# Side-chain substitutions in a nanobody modeled against a Pieridae fatty-acid-binding domain

The surface covered by the nanobody combines helices, strands and loops, with hydrophobic side chains lying among polar and charged ones. It belongs to a cytosolic fatty-acid binding proteins domain-containing protein from Pieridae. All structures and effects on binding described here are computed, and none has been tested experimentally.

Target sequence: MDFLGKIYKLDRSENFEEFLASLNLPEDKIAQIKIKTSQTLTKEGDNYVLTTILPDGKKEMKFQSGVEFDEKVSPEVTAKTTFTVSGNKVTQKQTFDDGKTINYVREFTADTLKVTLTSSFWDGTAVRYYVAE

Starting nanobody sequence: QVQLVESGGGLVQAGGSLRLSCAASGITVSKYYMAWYRQDPGKQRALVARISDDGRIKYDDSVKGRFTISRDNAKNTVHLQMNSLKPEDTAVYYCNARTFLFLASYWGQGTQVTVSS

Predicted structure:
Amino acid sequence: MDFLGKIYKLDRSENFEEFLASLNLPEDKIAQIKIKTSQTLTKEGDNYVLTTILPDGKKEMKFQSGVEFDEKVSPEVTAKTTFTVSGNKVTQKQTFDDGKTINYVREFTADTLKVTLTSSFWDGTAVRYYVAE
Amino acid sequence: QVQLVESGGGLVQAGGSLRLSCAASGITVSKYYMAWYRQDPGKQRALVARISDDGRIKYDDSVKGRFTISRDNAKNTVHLQMNSLKPEDTAVYYCNARTFLFLASYWGQGTQVTVSS
């Protein structure tokens, strides 16, 4: 797996602002969420770690493929989350306590990461494109 | 400038009723998770009732069958009808508005409810 351990930096997005608007956020909160991030996926035995790299820190999420866990999305929000790893494709499904869902499809290559985002509450599709450093 | 203004609190005898109101400005209540929380002295705020943006409702078990949350989209308000009140319902009640992922969350100033035996 030649994509493990590489850092993929956000390059551009499609329809991401429409997805953010579907969350009914004030305009100033939307601007804060647009901060450029990077992602890296590592593997330790059967455990994966997805790391989101922020300007001022890191967030790590540890998981096993196909095993549901409680993901802390924020201090007050927990999702039931399952990642599935199949070759270079990593899917993530989040289910929230009100029944809403968000789905992410991550497709890695040696040079790129494409993240496709869909949900139960918005009928569009958002895509975020990352480039390996 | 999001503002939530609670009203309708006061002193009531056990077995009585109160109707709390939360007037919202700066947001549209039908697009937010609207909730009532209570706070006892020295404790964290606890959820009493919530209505989600799609209309799903959740109650704390202690108030099921006695309290009803509702929303009035035309007046941009949320209500808590409190029936069969008990002394243990005495608390400060807060209106809360939040987005789906708690990416924004707003609180009112609170309204005192006191239930005498």

Residues are numbered sequentially along each chain, without an antibody numbering scheme. The starting design cannot be placed reliably on the target, so its contacts are unknown.

## 1. D53H

Next to the starting design, the CDR2 mutant D53H is predicted to bind worse. An acidic side chain gives way to an imidazole ring, but neither design has a dependable pose from which to explain the loss.

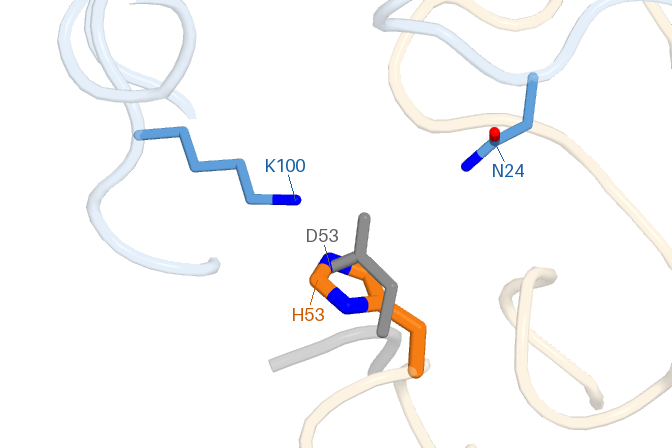
D53H is shown with the old side chain in gray, the new one in orange, and target N24 and K100 in blue. These views use one predicted model apiece and draw its polar contacts as dashes; the text goes by what most predictions agree on, which may be fewer bonds.

## 2. Y32N

Y32N, in CDR1, makes the nanobody a weaker predicted binder. A large aromatic side chain becomes a small amide, and the binding mode remains unresolved.

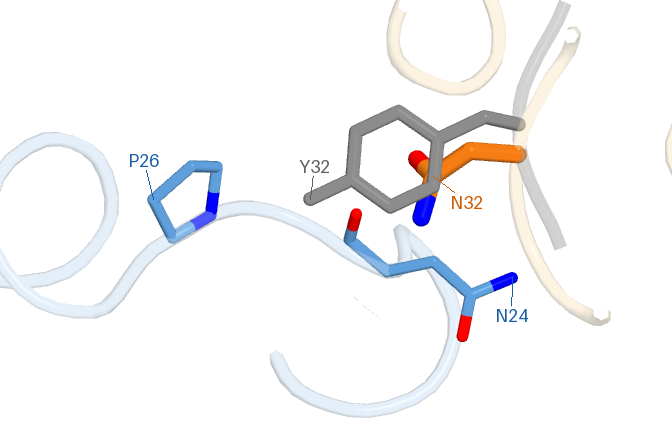
Y32N is shown with target N24 and P26.

## 3. Y32S

Y32S is predicted to weaken binding relative to the starting design. No contacts can be assigned, although losses with both asparagine and serine suggest that the size or ring of tyrosine is useful here.

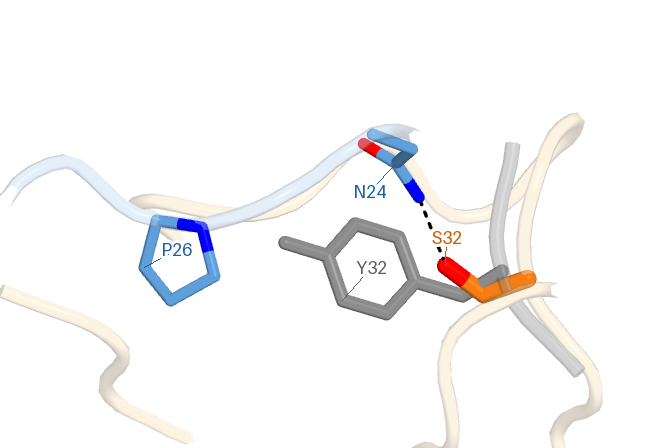
Y32S is shown with target N24 and P26.

## 4. Y33H, D54E and F100Y

Swapping in Y33H in CDR1, D54E in CDR2 and F100Y in CDR3 is expected to give a weaker binder than the starting design. The pose stays uncertain, and the loss cannot be traced to any one substitution.

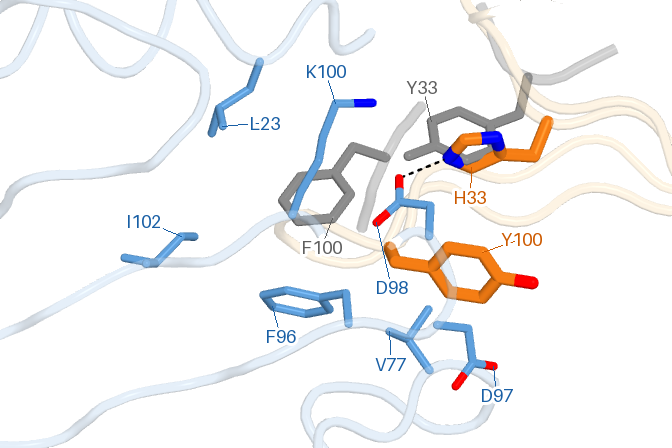
F100Y and Y33H are shown with target residues including L23, F96, D98 and K100.

## 5. A104M

Compared with the starting design, the CDR3 mutant A104M is predicted to bind about equally well. The complex now adopts a defined pose, with the methionine against target P26 and K29. These contacts bring no clear advantage, and the starting design is retained.

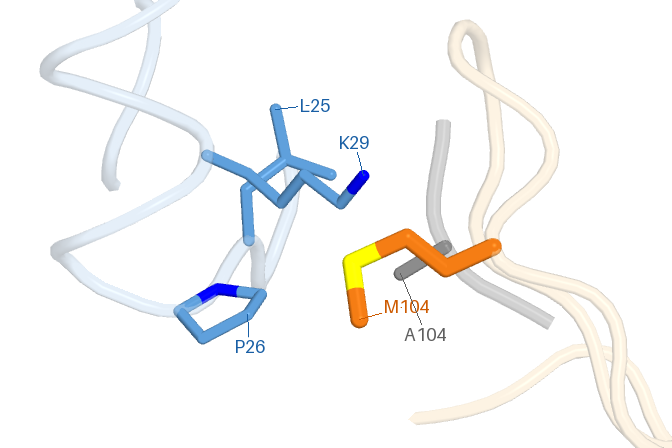
A104M is shown with target L25, P26 and K29.

## 6. D53T

D53T lowers the nanobody's predicted affinity. No trustworthy pose is available to explain this. Since histidine and threonine both fare worse than aspartate, the negative charge at this CDR2 position may matter.

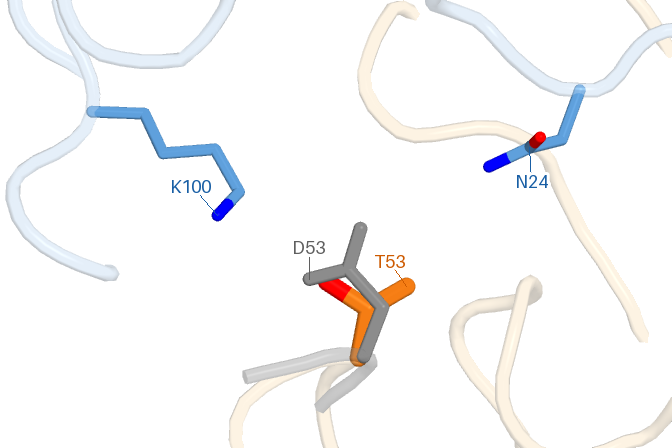
D53T is shown with target N24 and K100.

## 7. R56V

R56V, in CDR2, is predicted to strengthen binding over the starting design. The nanobody takes up a defined position, with V56 resting against target loop residue D98. A compact side chain may fit there more easily than a long, flexible arginine, despite the nearby negative charge, though the arginine's contacts are unknown. This mutant becomes the best design so far.

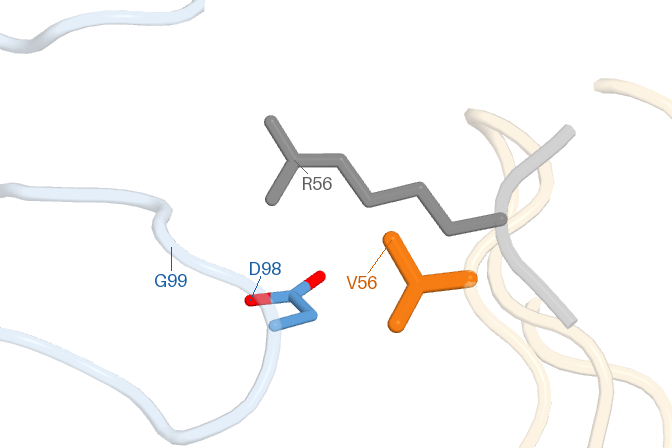
R56V is shown with target D98 and G99.

## 8. L101F

Introducing L101F into CDR3 is expected to leave a weaker binder than the best design so far. L101 lies against target strand residues F96 and I102 and forms a backbone hydrogen bond to target S74. With phenylalanine the pose becomes uncertain, suggesting that a rigid ring fits this hydrophobic patch less well than leucine.

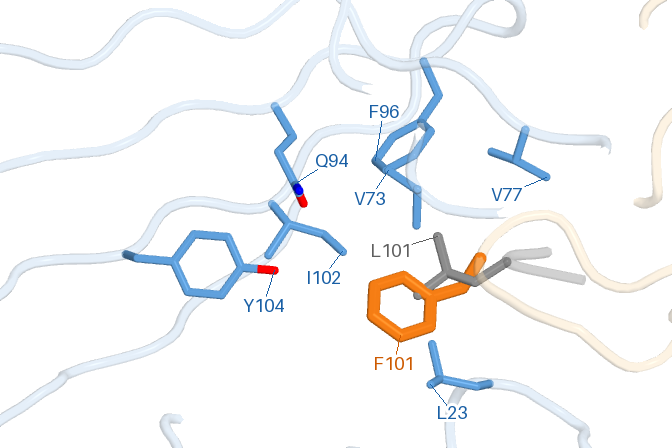
L101F is shown with target residues including L23, V73, F96 and I102.

## 9. R50H

Next to the best design so far, the CDR2 mutant R50H is predicted to bind far worse. R50 forms a salt bridge with target D97, whereas the mutant cannot be positioned reliably. Histidine is shorter and mostly neutral, so it probably cannot maintain the ion pair.

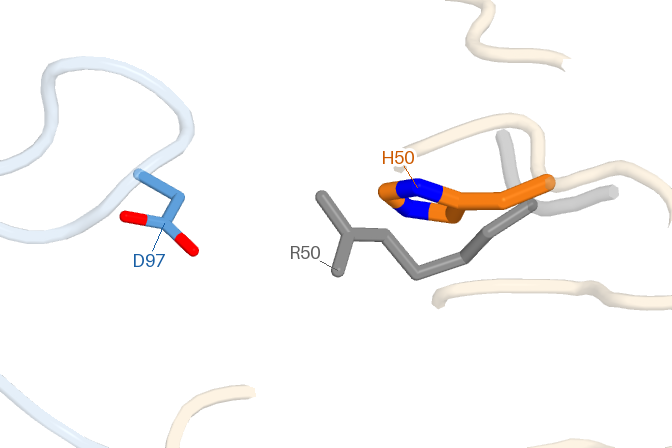
R50H is shown with target D97.

## 10. A104L

A104L makes the nanobody a better predicted binder. Alanine only grazes target P26, while leucine settles against it, and binder F102 gains contact with target V77. Added hydrophobic contact may contribute, although size alone is an incomplete explanation, since methionine brings no gain in the starting background. A104L is carried forward with R56V.

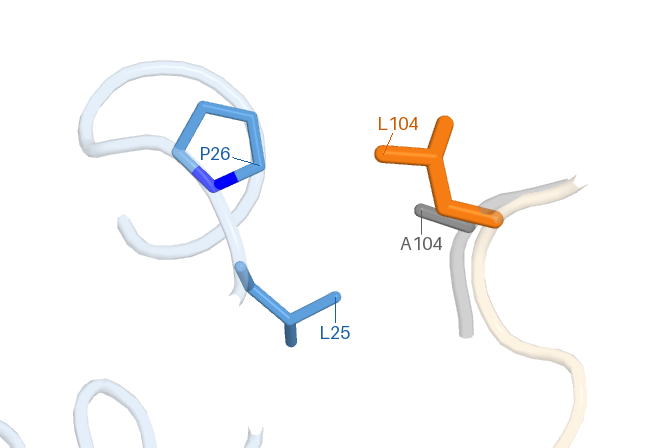
A104L is shown with target L25 and P26.

## 11. F102D

F102D, in CDR3, is predicted to strengthen binding greatly. Phenylalanine lies against target E76 and V77, whereas aspartate keeps the V77 contact and both touches and hydrogen-bonds to target S74. Elsewhere, binder framework residue Y37 gains packing and a hydrogen bond with target E76, and binder L101 gains contact with target I102. A small hydrogen-bond acceptor appears to suit this partly polar edge and may let its neighbors seat more closely. F102D is kept.

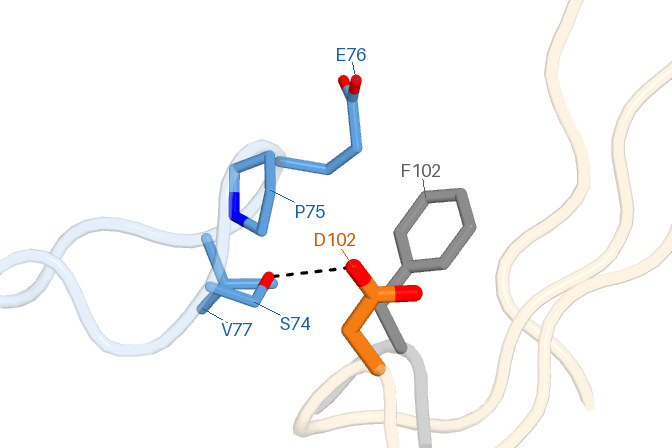
F102D is shown with target S74, P75, E76 and V77.

## 12. T28I, D54G and F100L

Adding T28I in CDR1, D54G in CDR2 and F100L in CDR3 is expected to yield a stronger binder. Position 28 has no persistent target contact before or after. D54G gives up a salt bridge with target K100, which glycine only brushes. Binder L100 meets the same target residues as the phenylalanine it replaces: L23, F96, K100 and F121.

Binder Y32 also gains a hydrogen bond to the backbone of target N24, and binder L101 reaches target V73. The loops may settle differently, but no single substitution can be credited. All three are carried forward.

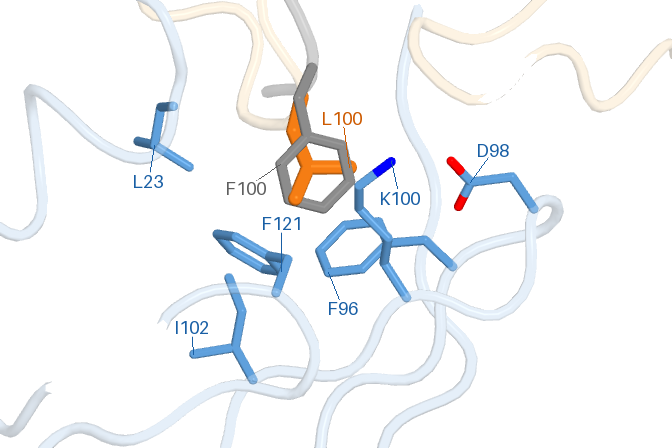
F100L is shown with target residues including L23, F96, K100 and F121.

## 13. L104M

Against the best design so far, the L104M mutant is predicted to bind about equally well. Both side chains cover target L25, P26 and K29, consistent with their similar size and hydrophobicity. Leucine stays.

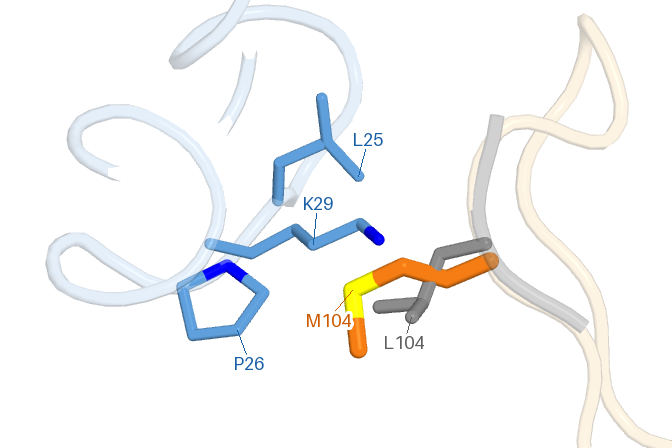
L104M is shown with target L25, P26 and K29.

## 14. D102Y

D102Y makes predicted binding far weaker. Aspartate hydrogen-bonds to target S74 and contacts S74 and V77. Tyrosine lies against target S74 and P75, losing the hydrogen bond and the V77 contact. Removing a negative charge near target E76 evidently does not compensate. Together with the phenylalanine result, this suggests that the site prefers a short polar group to an aromatic ring.

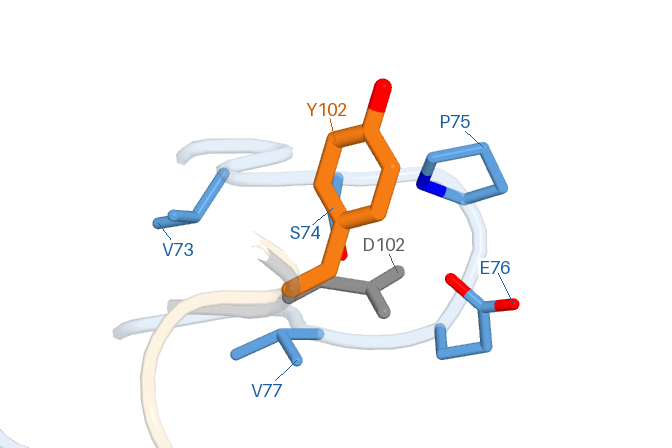
D102Y is shown with target V73, S74, P75, E76 and V77.

## 15. L101Y

L101Y is predicted to weaken binding. Leucine spans target helix residues F19 and L23 and strand residues V73, F96 and I102. Tyrosine retains the strand contacts, touches target Q94 and hydrogen-bonds to target Q94 and Y104, but loses both helix contacts. As with phenylalanine, the ring seems a poorer shape for this site, even with new hydrogen bonds.

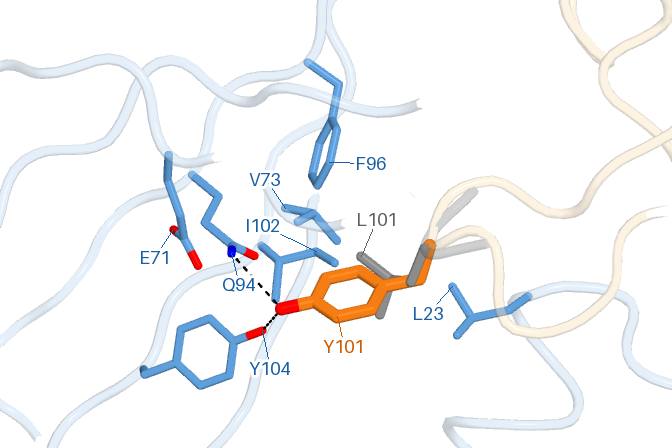
L101Y is shown with target residues including L23, Q94, F96 and Y104.

## 16. K31L

Swapping K31L into CDR1 is expected to leave about as good a binder. Either residue rests against target N24 and makes a backbone hydrogen bond to it. That bond does not require a particular side chain, which may explain the tolerance. Lysine is retained.

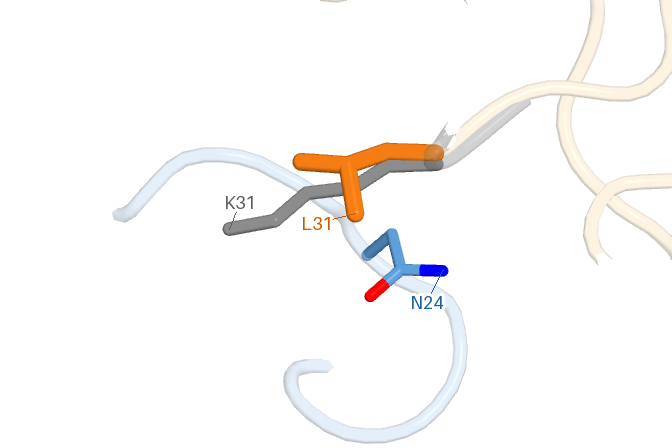
K31L is shown with target N24.

## 17. R98V

Next to the best design so far, the CDR3 mutant R98V is predicted to bind far worse. R98 lies against target V77, and with valine the complex has no dependable pose. This contact alone hardly explains so large a loss. The arginine may also support the shape of CDR3.

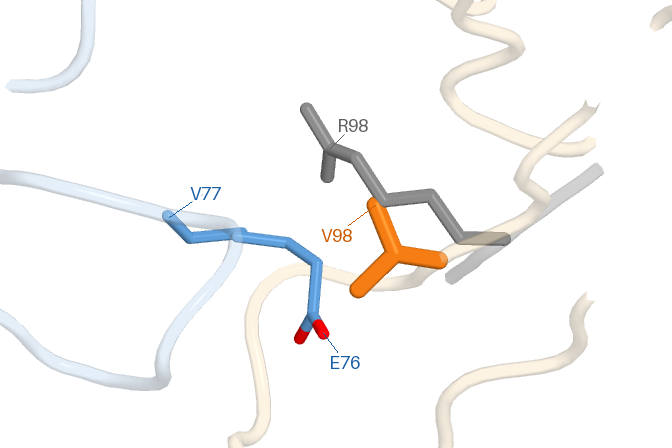
R98V is shown with target E76 and V77.

## The final design

The best design overall is mutant 12, which carries T28I, D54G, R56V, F100L, F102D and A104L. It is predicted to bind far better than the starting design, and its interface is modeled with confidence.

Final nanobody sequence: QVQLVESGGGLVQAGGSLRLSCAASGIIVSKYYMAWYRQDPGKQRALVARISDGGVIKYDDSVKGRFTISRDNAKNTVHLQMNSLKPEDTAVYYCNARTLLDLLSYWGQGTQVTVSS

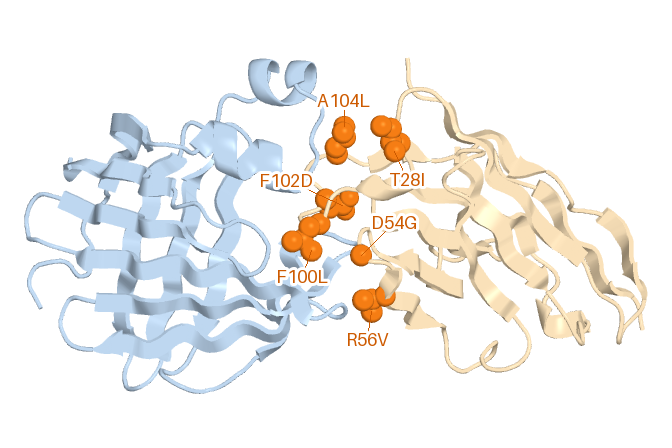
The final complex is shown with the target in pale blue, the binder in pale orange, and side chains that differ from the start as orange spheres.

## What this target wants from a binder

The predictions favor an aliphatic CDR3 over the target's hydrophobic patch. Binder L101 bridges helix and strand residues and is preferred to either aromatic replacement. Binder L100 covers adjoining surface, although its benefit is not isolated. At binder position 104, leucine or methionine serves near target L25, P26 and K29. Position 102 favors aspartate, which hydrogen-bonds to target S74, despite the like charge of target E76 nearby.

Around this center, the predictions favor keeping binder R50 for its salt bridge with target D97, and binder R98 beside target V77. They also favor binder Y32 and D53, which both hydrogen-bond to target N24 in the final model, where D53 additionally pairs with target K100. Valine is preferred to arginine at binder position 56, while position 31 accepts lysine or leucine.

The substitutions to avoid, on these predictions, are aromatic rings at binder positions 101 and 102, small polar residues at 32, loss of the aspartate at 53, and shorter, neutral replacements for the arginines at 50 and 98.